# Shaping a minibinder against nitrile hydratase subunit beta

## The starting design

The starting design is a 71-residue minibinder that lays its third strand alongside a strand of its target, nitrile hydratase subunit beta from Lentzea tibetensis (possibly a single domain of it). Every structure and binding effect described here comes from computation, not experiment.

Target: MFQVGDRVRTSAAAVPHHTRLPAYARGCAGTVVGVEGRWPLADARAQGAVVVQPVYTVRFSASELFGAGSHSVTLSMWEEYLT

Starting binder: GAFDFSKESAENEKGENPNSETYDGDNVSVKFEFEPMAITFDIPKEKYLKLKKKIKNMTKFEAVELFESEL

Computed backbone of the complex, before any changes:
Amino acid sequence: MFQVGDRVRTSAAAVPHHTRLPAYARGCAGTVVGVEGRWPLADARAQGAVVVQPVYTVRFSASELFGAGSHSVTLSMWEEYLT
Amino acid sequence: GAFDFSKESAENEKGENPNSETYDGDNVSVKFEFEPMAITFDIPKEKYLKLKKKIKNMTKFEAVELFESEL
Repeated sequence: MFQVGDRVRTSAAAVPHHTRLPAYARGCAGTVVGVEGRWPLADARAQGAVVVQPVYTVRFSASELFGAGSHSVTLSMWEEYLT
Repeated sequence: GAFDFSKESAENEKGENPNSETYDGDNVSVKFEFEPMAITFDIPKEKYLKLKKKIKNMTKFEAVELFESEL
């Protein structure tokens, strides 16, 4: 799995179902800065399944997410969303 | 309907807004929680103090959108 300090990239694919990966954060590189525990994946629940995954705290630069800005944004990311 | 990150429930927006603000030197970490999810903005303190006045009467969803557009 992932650990603090790992560089990760979010999934770039748009999906036709419910997801907790914001559109602006698709295909973005970030750094794992924490582990939030295991939580049900909303994507699977929308399809009638219960899938529990690790959730990571991932920091992104604003330039990575929005193309501009000098600040950072930290988001909760299910493992399914990361590579 | 499908739930996505940008369309959190209005009920979650009447509590703490932001959920926390943690100062570290000239910067602040501003956290908005949509349990179990959270968004944290790490921004200059002076910039946050101006934004804090604007979000006083906003929902949490509106505040996050303002931060996303103004930062």

Binder A38, T40 and D42 form backbone hydrogen bonds with target S76, T74 and S72, respectively, and D42 also makes a salt bridge with target R59. Binder P36 and M37 cover target W78, while I39, F41 and I43 meet target L75, V73 and H71. Binder E68, in the third helix, lies against target Y24 and F66.

Each trial modifies the incumbent, the best design so far. Replacements always refer to binder residues.

## Trial 1: E16L+I43L

Loop residue E16 has no lasting target contact, while strand residue I43 rests against target H71. These replacements are expected to reduce affinity. The variant cannot be placed reliably, so the cause is unclear and the incumbent stays.

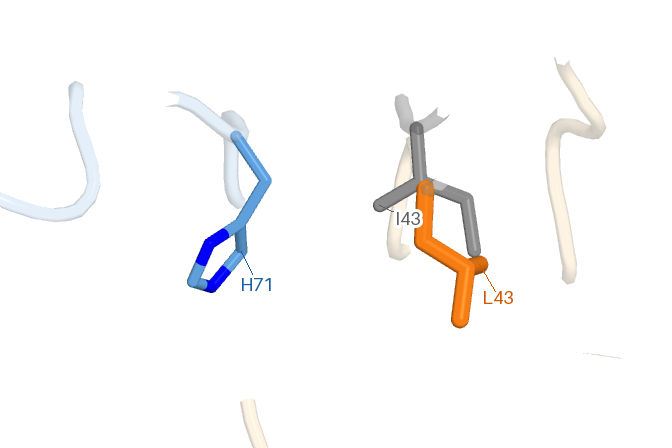
I43L beside target H71, with the old side chain gray, the new one orange and target residues blue. The close-ups each come from a single predicted structure, whose polar contacts are dashed; the text follows the consensus of the predictions, so the two can differ.

## Trial 2: A2G+S9D

Neither A2, in the N-terminal loop, nor S9, in the first helix, engages the target steadily. The pair is expected to enhance affinity and is carried forward. G2 grazes target P22, A23 and Y24, and D9 forms a salt bridge with target R20. Binder D4 gains a hydrogen bond to target H18, and binder E8 a salt bridge with target R45. Complementary charge plausibly helps, though neither replacement is isolated.

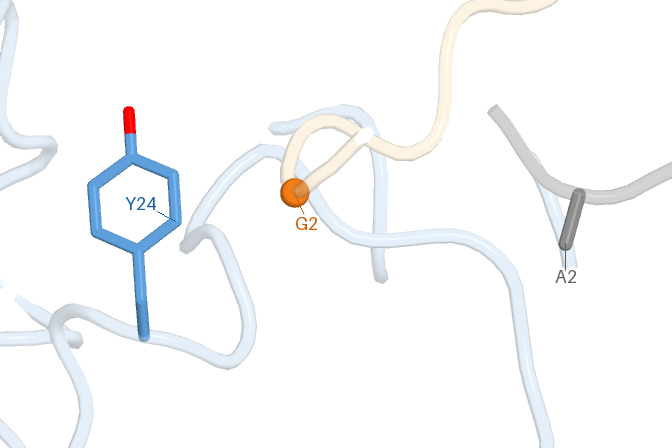
A2G near target Y24, with the old binder superimposed on the new pose.

## Trial 3: F3K+M37Y

Loop residue F3 lies against target P22 and L75, and strand residue M37 against target R20 and W78. A reduction in affinity is expected, leaving the incumbent in place. K3 only skims target H17 to T19, Y37 keeps R20 but loses W78, and binder D4 loses its hydrogen bond. Poorer nonpolar coverage may be responsible.

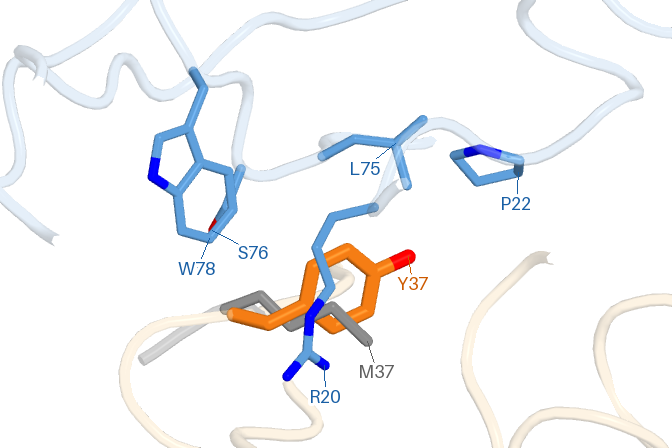
M37Y among target R20, P22, L75, S76 and W78.

## Trial 4: D4T+P36S

D4 hydrogen-bonds to target H18, and P36, just before the third strand, sits against target W39 and W78. Affinity is expected to fall sharply, and the variant is dropped. No dependable pose emerges. Serine lacks proline's rigid, nonpolar ring, which suits tryptophan surfaces, but D4T may also contribute.

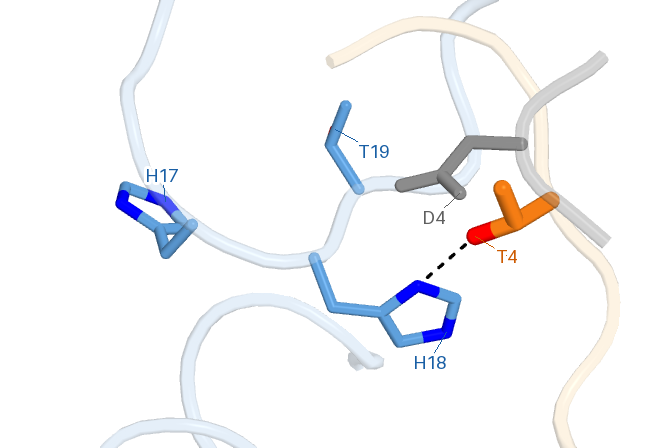
D4T near target H17, H18 and T19.

## Trial 5: D9S+D24E

D9 pairs with target R20, whereas D24, in the first strand, has no regular partner. This combination is expected to reduce affinity and is discarded. Neither new residue holds a contact, and binder E8 loses target R45. The missing salt bridges are a likely explanation.

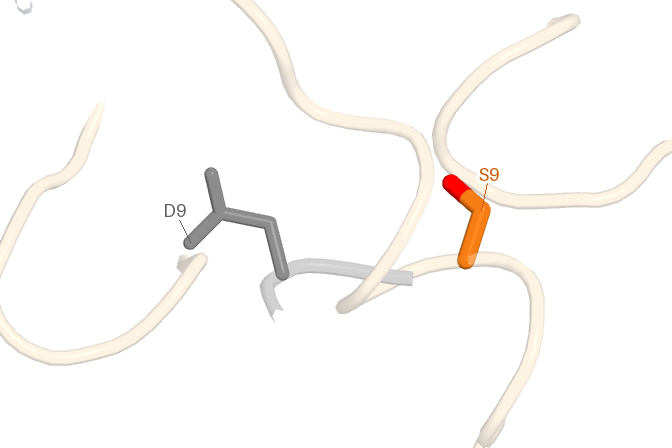
D9S with the old binder superimposed on the new pose and no target residue close enough to draw.

## Trial 6: E35K+F41I

Loop residue E35 brushes target W39, and strand residue F41 rests on target V73. The expected result is a large reduction in affinity, so neither replacement is kept. K35 makes no stable contact, and I41 only grazes target H71, S72 and V73. Isoleucine may be too small to fill the ring's space.

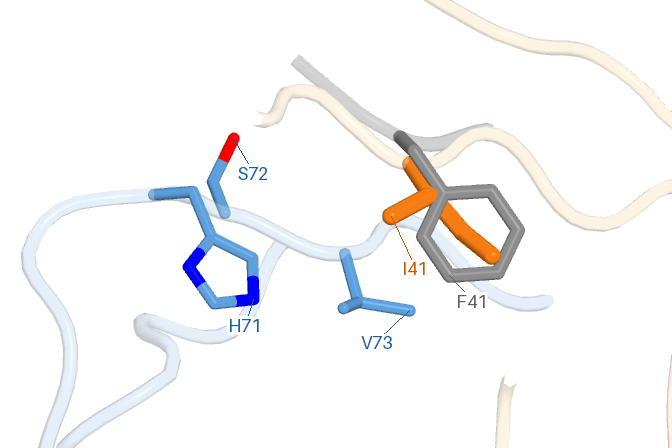
F41I beside target H71, S72 and V73.

## Trial 7: D42I+L71H

In the incumbent, D42 hydrogen-bonds to target S72 through both backbone and side chain, and C-terminal L71 leans on target H71. Affinity is expected to rise, making this the new incumbent. I42 keeps the backbone bond and nestles against S72 and V73. The binder's new H71 meets target F66 and A68, and binder E68 regains F66. Isoleucine favors strands and adds nonpolar surface, which may suit this edge.

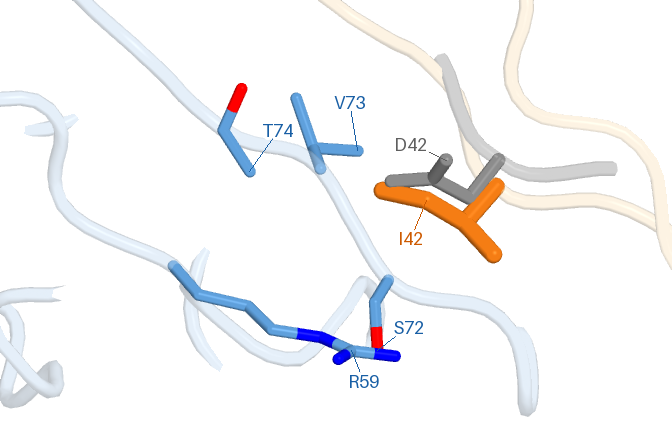
D42I with target R59, S72, V73 and T74.

## Trial 8: G1Y+I39F

Terminal G1 lightly touches target P16 and H17, while strand residue I39 fits against target V73 and L75. Enlarging both is expected to reduce affinity greatly, and the incumbent stands. The pose becomes uncertain. A ring at 39 might crowd the paired strands, though the tyrosine could also interfere.

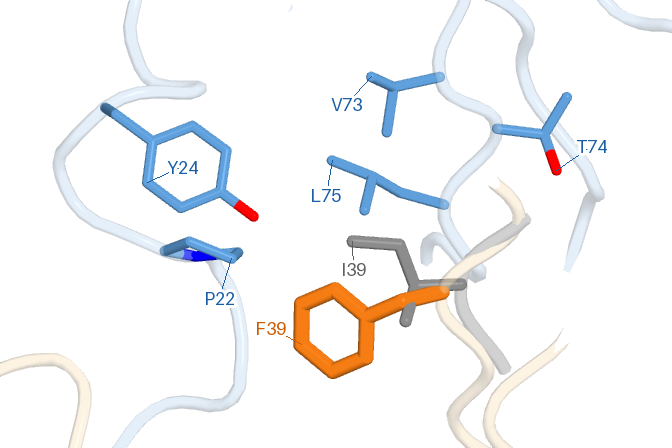
I39F among target P22, Y24, V73, T74 and L75.

## Trial 9: E11K+E35P

E11, in the first helix, has no persistent contact, and E35 just reaches target W39. Together the replacements are expected to enhance affinity, and both are kept. Neither new residue engages the target steadily, so contacts do not explain the gain. Proline might stiffen the loop leading into the third strand.

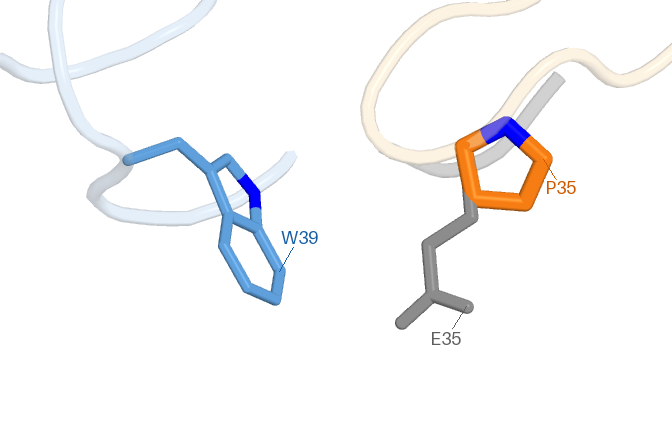
E35P near target W39.

## Trial 10: D4F+I42D

D4 by now has no stable partner, while I42 lies against target S72 and V73. A steep loss of affinity is expected, and the variant is set aside. F4 skims target R20. D42 keeps the backbone bond and restores the side-chain hydrogen bond to S72, but gives up isoleucine's nonpolar contact, a plausible cost.

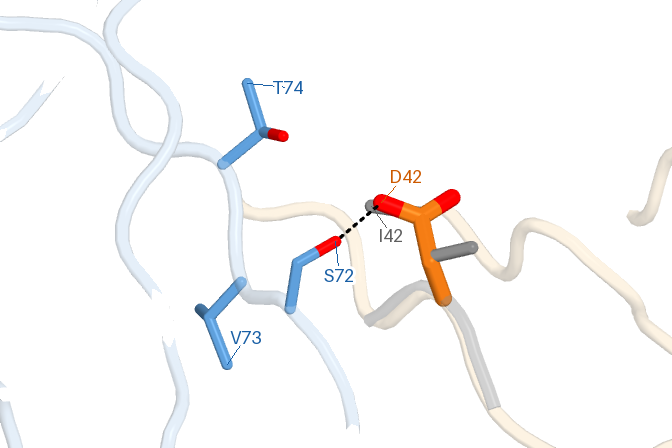
I42D beside target S72, V73 and T74.

## Trial 11: D4F+H71L

Loop residue D4 again starts without a partner, and binder H71 rests on target A68. Affinity is expected to stay about the same, so the incumbent remains. F4 brushes target P22, and L71 returns to target H71. Since D4F is tolerated here, position 42 probably accounts for most of the shift in trials 7 and 10.

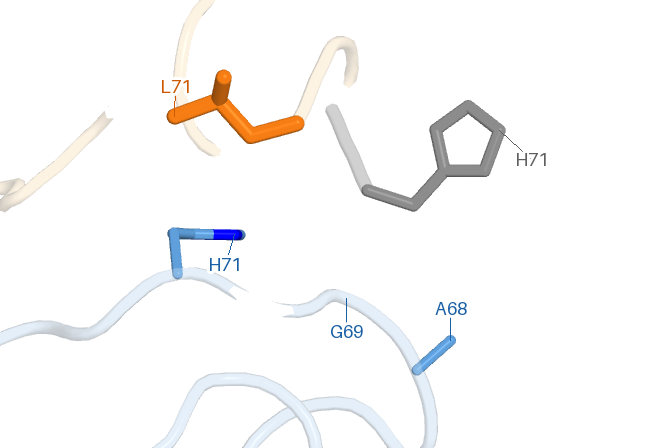
Binder H71L near target A68, G69 and H71.

## Trial 12: A38S+I42L

A38 is held to target S76 through its backbone, and I42 covers target S72 and V73. These strand replacements are expected to reduce affinity substantially and are not kept. The backbone bonds survive, but L42 loses the side-chain fit, binder M37 loses target W78, and binder E68 loses target F66. Shape may matter at 42 as well as hydrophobicity, although A38S could share the blame.

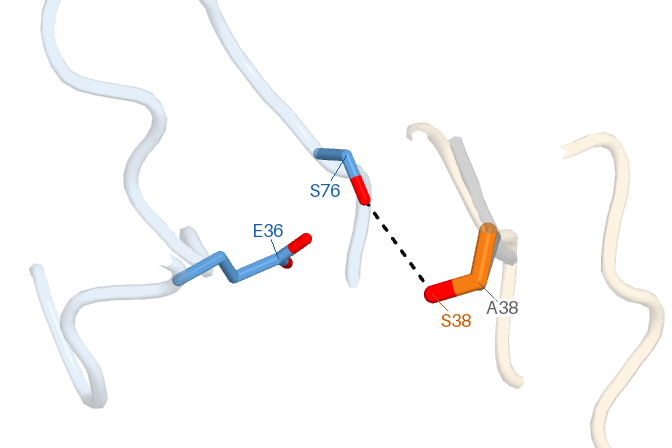
A38S near target E36 and S76.

## Trial 13: I42T+K47F

I42 sits against target S72 and V73, and K47, in the second helix, grazes target H71. Lower affinity is expected, and the incumbent is retained. T42 keeps only the backbone bond, and F47 finds no lasting contact. Threonine branches like isoleucine but is smaller and more polar, so branching alone may not suffice.

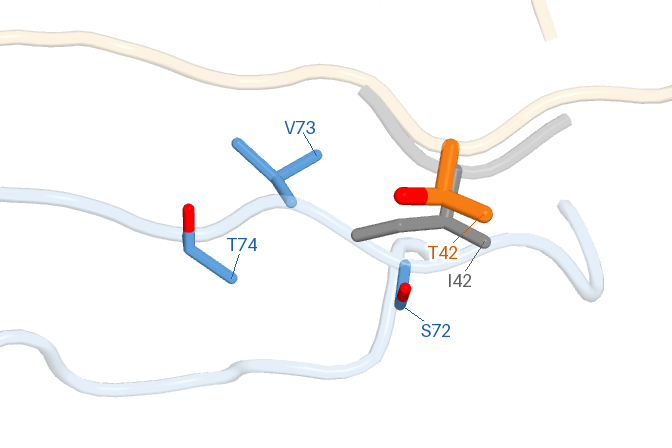
I42T alongside target S72, V73 and T74.

## Trial 14: G2A+E8D

Neither loop residue G2 nor helix residue E8 currently holds the target. The pair is expected to reduce affinity and is dropped. A2 remains unengaged, while D8 touches target H18 and forms a salt bridge with target R20, which binder D9 loses. The bridge therefore moves, perhaps to a less favorable geometry.

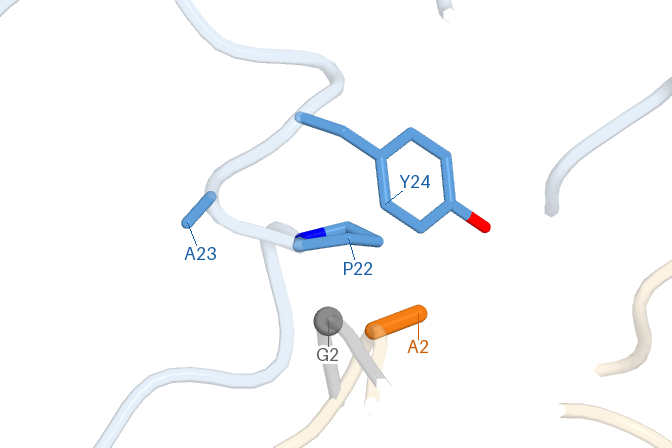
G2A near target P22, A23 and Y24.

## Trial 15: G2K+M37T

G2 has no regular partner, and M37 spans target R20 and W78. Expected affinity is essentially unchanged, and the incumbent stays. K2 remains free, while T37 hydrogen-bonds to R20 and lies against target S76 and W78. The backbones of binder F34 and P35 also bond to R20. Unlike tyrosine, threonine preserves the W78 contact, which may explain the tolerance.

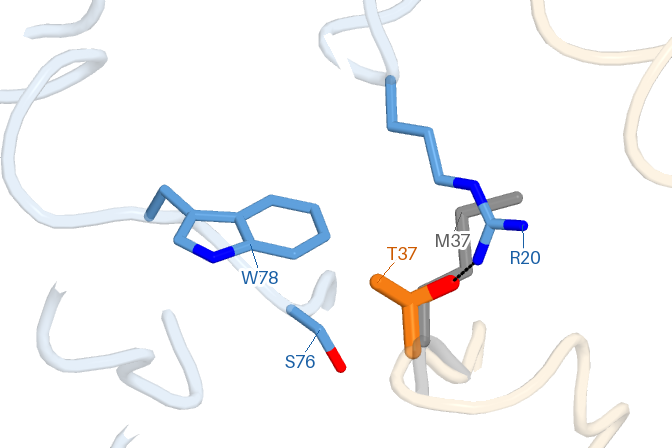
M37T with target R20, S76 and W78.

## Trial 16: G2Q+D9E

G2 is unengaged, and D9 is paired with target R20. Lengthening both is expected to reduce affinity, so neither is adopted. Q2 brushes target A23 and E9 keeps the salt bridge, leaving no clear explanation in the contacts.

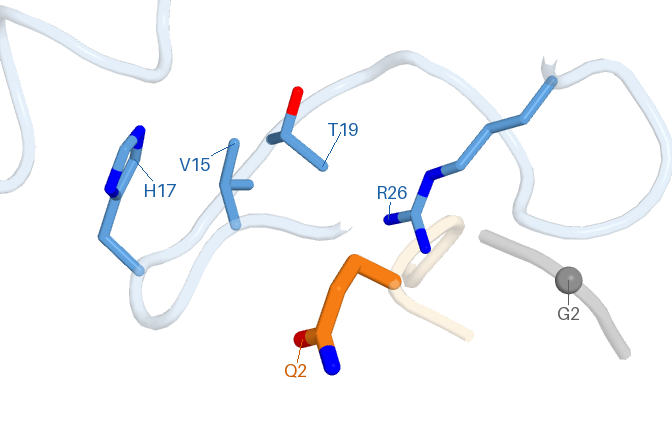
G2Q near target V15, H17, T19 and R26, with the old binder superimposed on the new pose.

## Trial 17: F3M+D4S

In the N-terminal loop, F3 now only skims target P22, and D4 has no lasting contact. Affinity is expected to decline, and the incumbent holds. M3 loses P22, while S4 grazes it. Such faint contacts explain little.

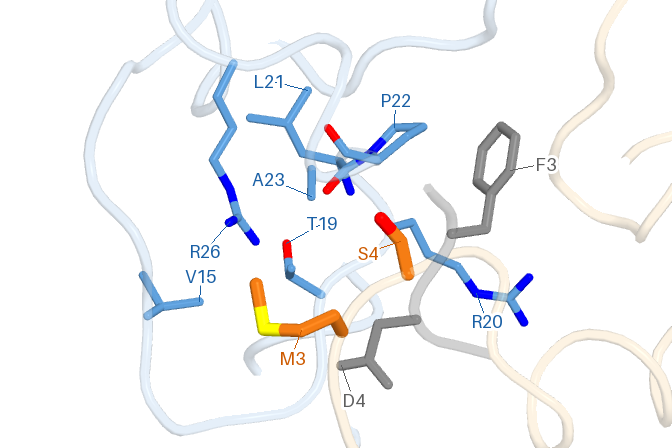
F3M+D4S near target V15, T19 to A23 and R26, with the old binder superimposed on the new pose.

## The overall best design

The design from trial 9 finishes best, carrying A2G+S9D+E11K+E35P+D42I+L71H. Its modelled interface is confident, and its affinity is expected to be much higher than the starting design's.

Final binder: GGFDFSKEDAKNEKGENPNSETYDGDNVSVKFEFPPMAITFIIPKEKYLKLKKKIKNMTKFEAVELFESEH

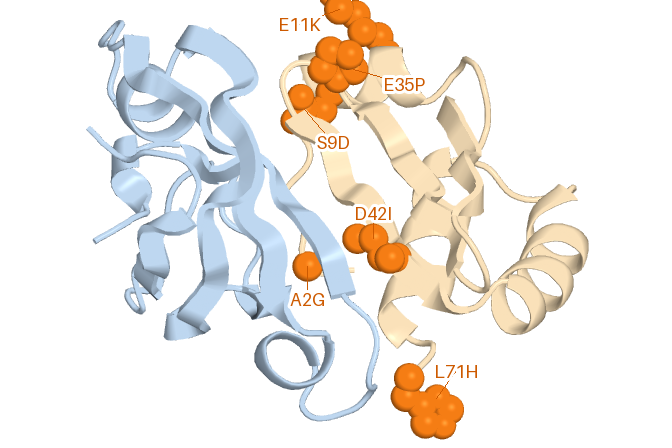
The final complex, with the target pale blue, the binder pale orange and side chains that differ from the start as orange spheres.

## What this target wants

The predictions favor a binder strand whose backbone, at positions 38, 40 and 42, pairs with target S76, T74 and S72. That pairing needs well-fitted nonpolar side chains. The best-supported choice is isoleucine at 42, against target S72 and V73, since variants with aspartate, leucine or threonine there all fare worse.

Paired replacements make the other preferences less certain. The predictions favor keeping binder I39, F41 and I43 against target L75, V73 and H71, binder P36 against target W39 and W78, and methionine or threonine at 37 to cover W78. Around this core, they favor aspartate at 9 facing target R20 and proline at 35. Binder E68, against target Y24 and F66, is never varied, and position 71 appears to accept histidine or leucine.

The predictions argue against aromatic rings at 37 or 39, a smaller side chain at 41, serine at 36 or 38, and assuming that a similar residue, such as leucine for isoleucine or glutamate for aspartate, will serve equally well.